# Fitting a nanobody to the strands and loops of GrlR

How does a binder grip a surface that offers so little side chain in the middle? This site on GrlR, a T3SS negative regulator from Roseovarius, centered on a strand rich in glycine and alanine, with aromatic and charged residues around it. The structures and binding changes below were all computed, and none was confirmed by measurement.

Target: MSHKTDGTYTVQFKSAQDWGAGVITLKDLQLTGGDSGYIFTGSFREVGSRLAGTVKVEQHVAGYPSIFGHSVGQVFDLDLDGQFDGDVVLFNGHVRGQDHLEIQIQLSRAKPLAAE

Starting nanobody: QVQLVESGGGSVQAGGSLRLSCAASGNTSSIAVMGWFRQGPGKEREGVASILSALSGRYYTDSVKGRFTISQDNAKNTIYLQMNSLKPEDTAMYFCAGARSVPRRKFRASEVDYWGRGTQVTVSS

Backbone model:
């Protein structure tokens, strides 16, 4: 039985210093995806009407700093807490172990290019 | 299946202003970032400004900060570049760009998924 959040999403993410965008898939609350510089993998659990979880961010293109610049290495984790807002999921969070490095994230469902 | 159409280019005197528009059509739902690149004579295409559609992020290259403003009208799938205090060095073909994914706001031309055909801006001294 599939989870209600299963699907492909465009993701937009923003820190105090920078922002970016990518594509992710959710399957049974497991996140996979990335952008042209980073791979994202993670997992979530439902807490009431919210989602809580962790996403690992891993560089796959050398020399491409993240939206946190020099404050993080090539691999880091995000602790995220999210909520549904209509057709989107809005997360707030921070880099694990560095609570001041905050991030905002919006997931929006992507339409399949081959559909309709 | 995405079409980007620029308008608003032309010739102006140094110190003048122009406003570029770029209308997006087709399967635009996957475009998270739109922006402007420019290419002057004998130069590589360089990023000028970009905008993140949902989280209100903006970026400007240093040479245009304080002079150029990027904005968007989501109802019309259109972005704008207001160019004030224009200099001869701003002379270039300006290209609208759309991208589905970028790791950061200063993204490269190689990361652009959709290009417009360009609109010429010429600034005379």
């Amino acid at each position: 039985m599939s989870h209600k959040t299963d699907g492909t999403y465009t993701v937009q993410f923003k820190s105090a210093q920078d922002w970016g965008a990518g594509v992710i898939t959710l399957k049974d609350l497991q996140l996979t995806g990335g952008d042209s510089g980073y791979i994202f993998t993670g997992s979530f659990r439902e807490v009431g009407s919210r989602l809580a979880g962790t996403v690992k961010v891993e560089q796959h293109v050398a020399g491409y700093p993240s939206i946190f610049g020099h404050s993080v290495g090539q691999v880091f984790d995000l602790d995220l807490d999210g909520q549904f807002d209509g057709d989107v999921v809005l997360f707030n969070g921070h880099v694990r172990g560095q609570d001041h490095l905050e991030i905002q994230i919006q997931l929006s469902r992507a339409k399949p290019l081959a559909a309709e | 299946q995405v079409q980007l159409v620029e308008s608003g280019g032309g010739s102006v005197q140094a110190g003048g202003s122009l406003r570029l528009s770029c209308a997006a059509s087709g399967n635009t739902s996957s475009i998270a970032v739109m922006g402007w690149f420019r290419q002057g004579p004998g130069k590589e295409r360089e990023g000028v400004a970009s905008i993140l559609s949902a989280l209100s992020g903006r970026y400007y290259t240093d040479s245009v900060k304080g002079r150029f403003t990027i904005s968007q009208d989501n109802a019309k799938n259109t972005i704008y570049l207001q160019m004030n205090s224009l200099k001869p060095e701003d002379t270039a073909m300006y290209f609208c760009a759309g991208a589905r994914s970028v790791p950061r706001r200063k993204f490269r031309a190689s990361e652009v998924d959709y290009w417009g055909r360009g609109t010429q801006v010429t600034v005379s001294s």

Numbering runs sequentially along each chain, without an antibody scheme. Every swap was in the binder, and each mutant was compared with the template, meaning the best design up to that point.

## V102Y

V102Y yielded a much looser predicted binder. In CDR3, Val102 had rested on target Gly20 and paired backbones with Ala21. The mutant had no reliable pose, perhaps because a ring could not fit so close to the strand.

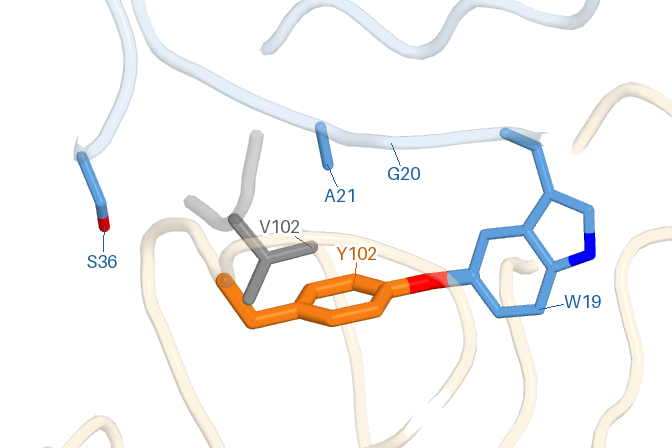
V102Y near target Trp19, Gly20, Ala21 and Ser36, with the old side chain gray, the new one orange and the target blue. The close-ups each come from a single predicted structure, whose polar contacts are dashed; the discussion ignores those that don't recur across predictions.

## R58Y

Per the model, R58Y probably did not alter affinity. This CDR2 residue hydrogen-bonded to target Trp19 through its backbone, which tyrosine did too.

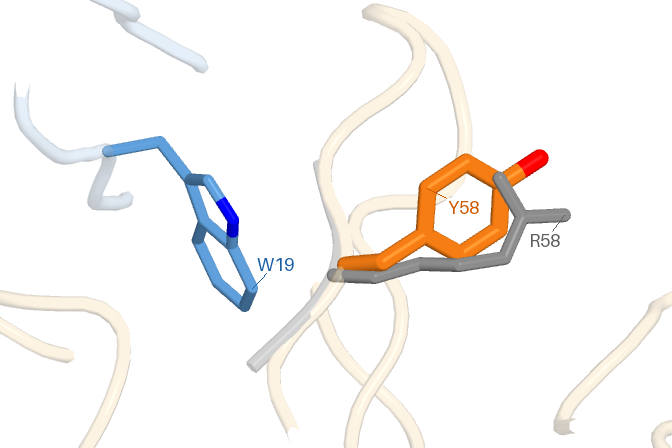
R58Y beside target Trp19.

## I51W

The model suggested that I51W left affinity about where it was. Either side chain at this CDR2 position only grazed target Trp19, so the extra bulk apparently went unused.

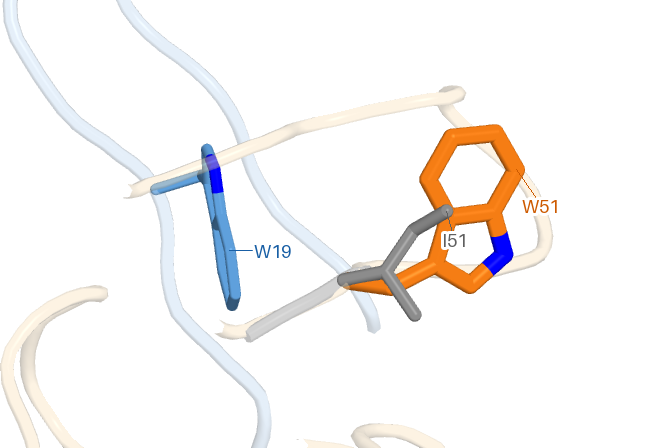
I51W and target Trp19.

## R105Y and E111L

The R105Y/E111L mutant was predicted to associate far less readily than the template. In CDR3, Arg105 had bonded to target Gln17, Asp18 and Trp19, including a salt bridge to Asp18, while Glu111 had hydrogen-bonded to target Ser36 and Tyr64. No dependable pose emerged, and either swap could have been responsible.

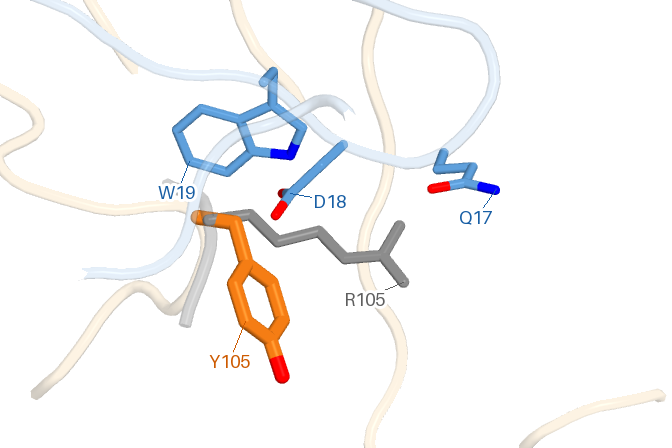
R105Y with target Gln17, Asp18 and Trp19.

## F107Y and R108L

Swapped into CDR3, F107Y and R108L made little difference to predicted binding. Position 107 lost its faint touch on target Tyr64. Leu108 leaned on that ring as arginine had, suggesting that the contact needed no charge.

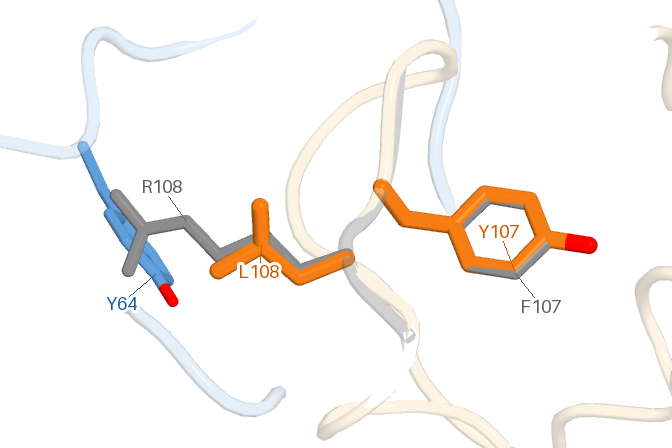
R108L and F107Y near target Tyr64.

## S30F

S30F yielded a tighter predicted binder and became the template. In CDR1, serine had hardly reached target Thr10, whereas phenylalanine lay against target Thr8, Val23, Ala110, Lys111 and Leu113. Binder Asn27 and Ser29 also gained hydrogen bonds to the target's Lys111 backbone. The ring probably helped by covering nonpolar surface that serine had left exposed.

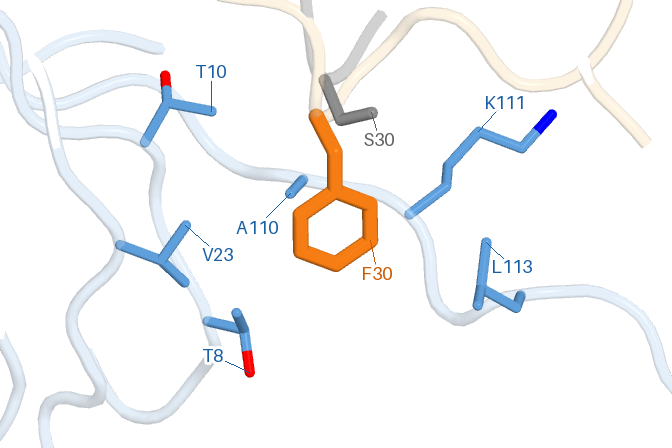
S30F among target Thr8, Thr10, Val23, Ala110, Lys111 and Leu113.

## S29D, A32N, G57S and P103A

Per the model, S29D, A32N, G57S and P103A together probably boosted affinity, and all were carried forward. In CDR1, Asp29 kept serine's bond to the target's Lys111 backbone. Asn32 extended alanine's contact with target Gln12 to Thr10 and Ala21, and hydrogen-bonded to Gln12 and the Gly22 backbone.

In CDR2, Ser57 settled against target Trp19, which glycine had only brushed. In CDR3, Ala103 gave up proline's contact with target Gly37 but bonded to Ser36 through its backbone, possibly helped by the amide NH that proline lacks. No single swap could be credited.

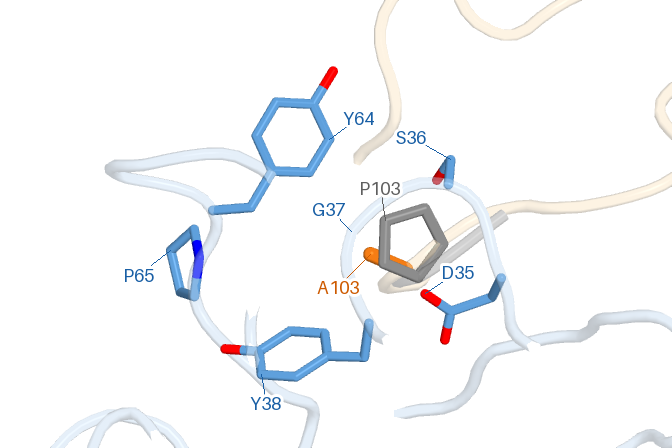
P103A near target Asp35, Ser36, Gly37, Tyr38, Tyr64 and Pro65.

## D29Q and L52F

The model suggested that D29Q with L52F left affinity far lower than before. Gln29 kept the bond to target Lys111. In CDR2, Leu52 had sat on target Gln12 and Trp19, and phenylalanine also reached Gly20 and Ala21. Meanwhile, binder Val33, Leu55 and Val102 lost contacts, so the ring may have crowded its neighbors.

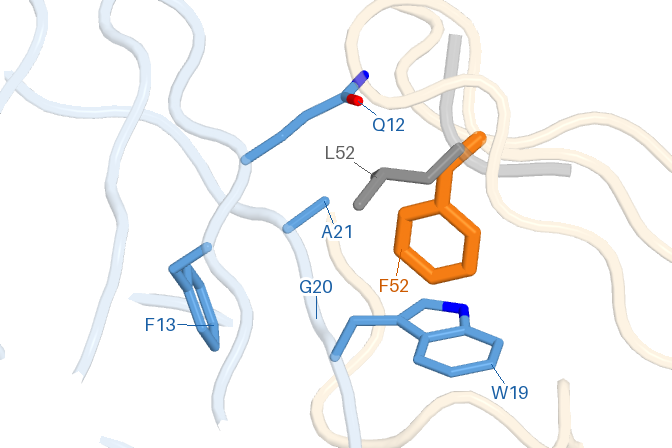
L52F with target Gln12, Phe13, Trp19, Gly20 and Ala21.

## R105S

The R105S mutant was predicted to associate about as readily as the template. Serine traded the salt bridge with target Asp18 for a hydrogen bond and lost Gln17, but kept the backbone bonds to Asp18 and Trp19. Those seemed to matter more than the charge.

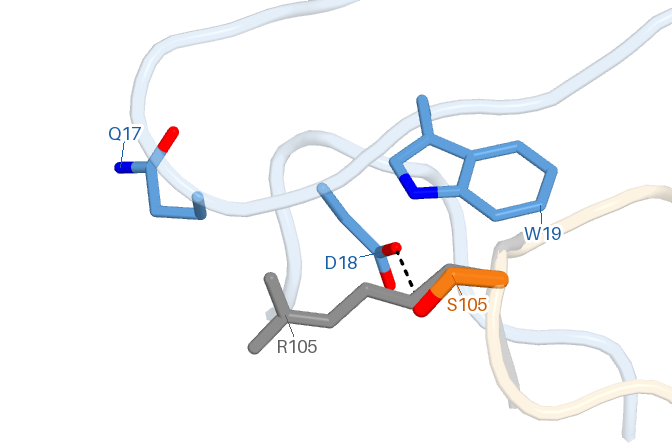
R105S beside target Gln17, Asp18 and Trp19.

## L52Y

Swapped into the template, L52Y severely impaired predicted binding. Tyrosine added target Ala21 to leucine's contacts, but binder Asn32 lost target Gln12, and binder Asp29 lost its bond to Lys111. This lone swap strengthened the inference that position 52 had no room for a ring.

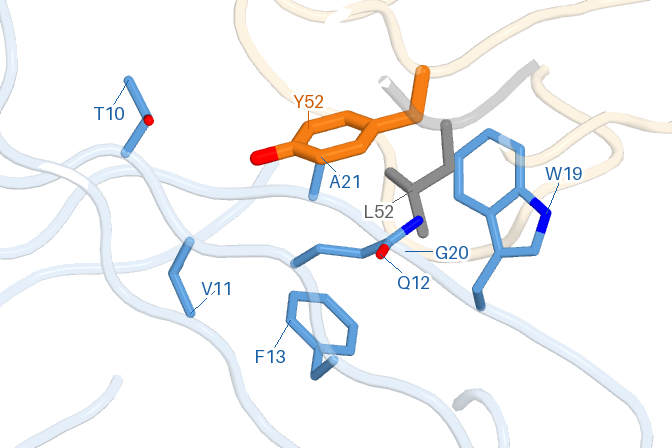
L52Y facing target Thr10 through Phe13 and Trp19 through Ala21.

## L55F and R104G

L55F with R104G yielded a predicted binder equivalent to the template. In CDR2, Phe55 retained leucine's packing on target Gln12 through Lys14 and spread to target Gln104 through Gln106. In CDR3, Gly104 paired backbones with target Trp19, but the salt bridges from binder positions 104 and 105 to Asp18 disappeared. Gains and losses may have canceled.

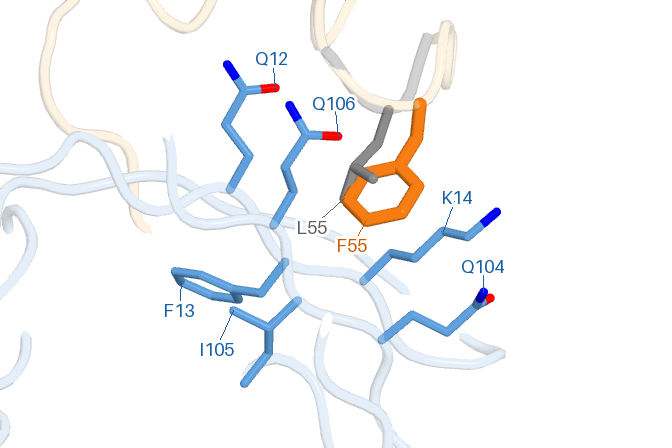
L55F with target Gln12 through Lys14 and Gln104 through Gln106.

## N32F

Per the model, N32F probably lowered affinity sharply. Phenylalanine touched only target Thr10, forfeiting asparagine's hydrogen bonds to Gln12 and Gly22. Binder Phe30 also came off target Thr8 and Val23, as though the added bulk had displaced CDR1.

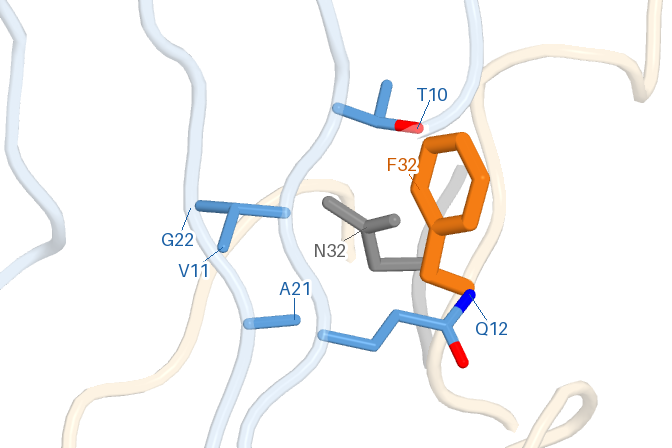
N32F near target Thr10, Val11, Gln12, Ala21 and Gly22.

## L55D and S101Y

The model suggested that L55D with S101Y left affinity lower than before. Asp55 formed a salt bridge with target Lys14 but abandoned leucine's packing, and binder Ser53 lost its bond to target Gln12. In CDR3, Tyr101 added target Gly22 and Val23 to serine's contacts with Asp35 and Ser36. The lost packing was a plausible cause, though neither swap was tested alone.

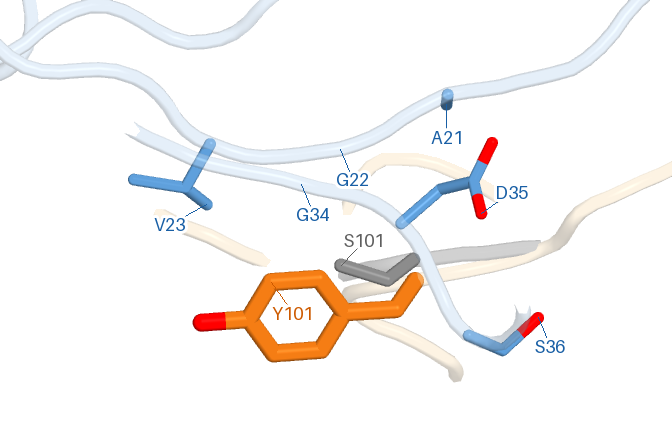
S101Y with target Ala21 through Val23 and Gly34 through Ser36.

## N27D and R105E

The N27D/R105E mutant was predicted to associate about as readily as the template. In CDR1, Asp27 largely withdrew from target Leu113. Glu105 put a like charge beside target Asp18, yet kept its backbone bonds and added a hydrogen bond to Trp19. Again, the main chain appeared to do the work.

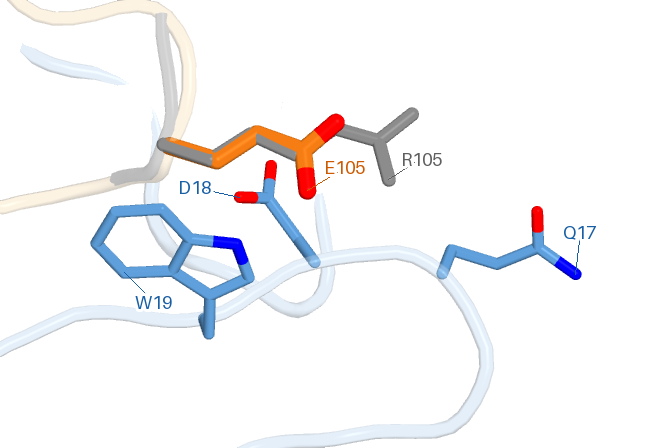
R105E beside target Gln17, Asp18 and Trp19.

## R100I and S101R

Swapped into CDR3, R100I and S101R boosted predicted binding, giving a new template. Ile100, like the arginine before it, only skimmed target Ala21 through Val23. Arg101 kept serine's contacts with target Asp35 and Ser36 and reached Gly22 and Val23. Its charge may have suited Asp35, but no salt bridge appeared. Tyrosine had touched the same residues, so contacts alone did not explain the gain, and either swap could have contributed.

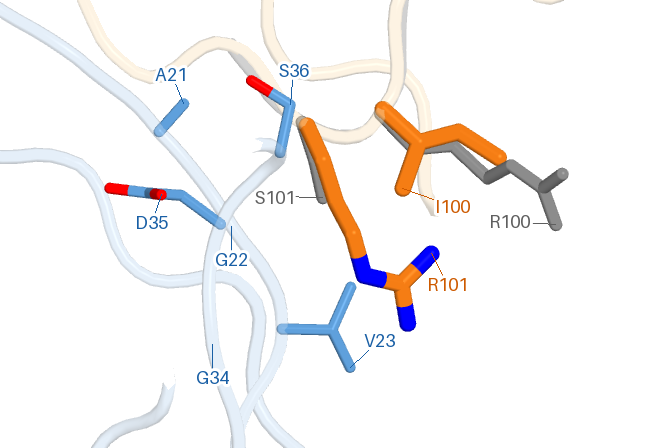
S101R and R100I near target Ala21 through Val23 and Gly34 through Ser36.

## A54S, R101M, V102N and R104W

Together, A54S, R101M, V102N and R104W yielded a much looser predicted binder. Ser54 in CDR2 and Met101 preserved their predecessors' contacts. Asn102 kept valine's and added a bond to the target's Ala21 backbone, while Trp104 packed on target Asp18 without arginine's salt bridge. Removing positive charge near target Asp18 and Asp35 may have hurt, as may burying a polar group at 102, but the contacts did not account for so large a drop.

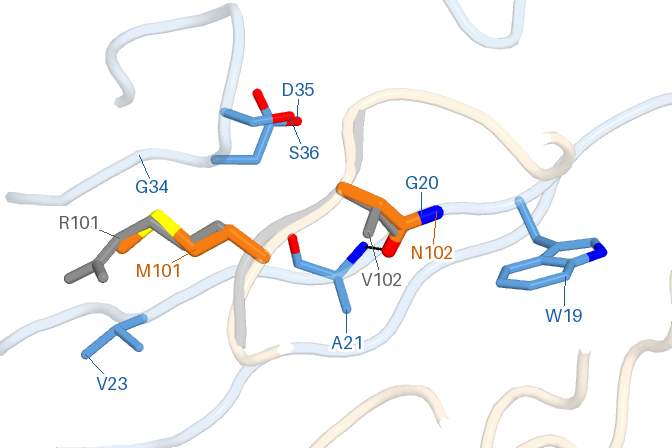
R101M and V102N with target Trp19 through Ala21, Val23 and Gly34 through Ser36.

## The resulting design

The best design carried S29D, S30F, A32N, G57S, R100I, S101R and P103A. Its modeled interface was confident, and it was predicted to bind far better than the start.

Final nanobody: QVQLVESGGGSVQAGGSLRLSCAASGNTDFINVMGWFRQGPGKEREGVASILSALSSRYYTDSVKGRFTISQDNAKNTIYLQMNSLKPEDTAMYFCAGAIRVARRKFRASEVDYWGRGTQVTVSS

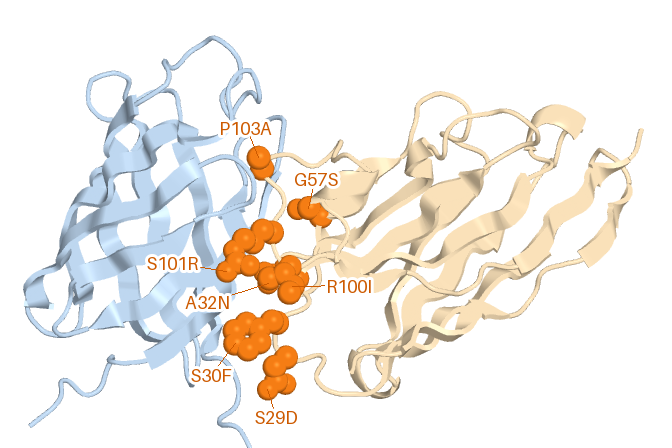
The final complex, with the target pale blue, the binder pale orange and side chains that differ from the start as orange spheres.

## What the predictions favored

The predictions favored a CDR3 whose backbone at 102 and 105 paired with target Ala21 and Trp19, with a compact valine at 102. The side chain at 105 could be arginine, serine or glutamate. The best design also had Ala103 and Glu111 at target Ser36 and Tyr64, and Arg101 and Arg104 near the target's aspartates, though their individual contributions were not isolated.

In CDR1, the favored combination was a ring at 30, over target Thr8, Val23 and Ala110, and a small hydrogen-bonding residue at 32. In CDR2, it was leucine at 52, against target Gln12 and Trp19, and probably a hydrophobic residue at 55.

The clearest thing to avoid was aromatic bulk at binder positions 32, 52 and 102, close to the target's central strands. Extra contacts or a new salt bridge were no guarantee of better predicted binding, especially when neighboring residues lost their hold.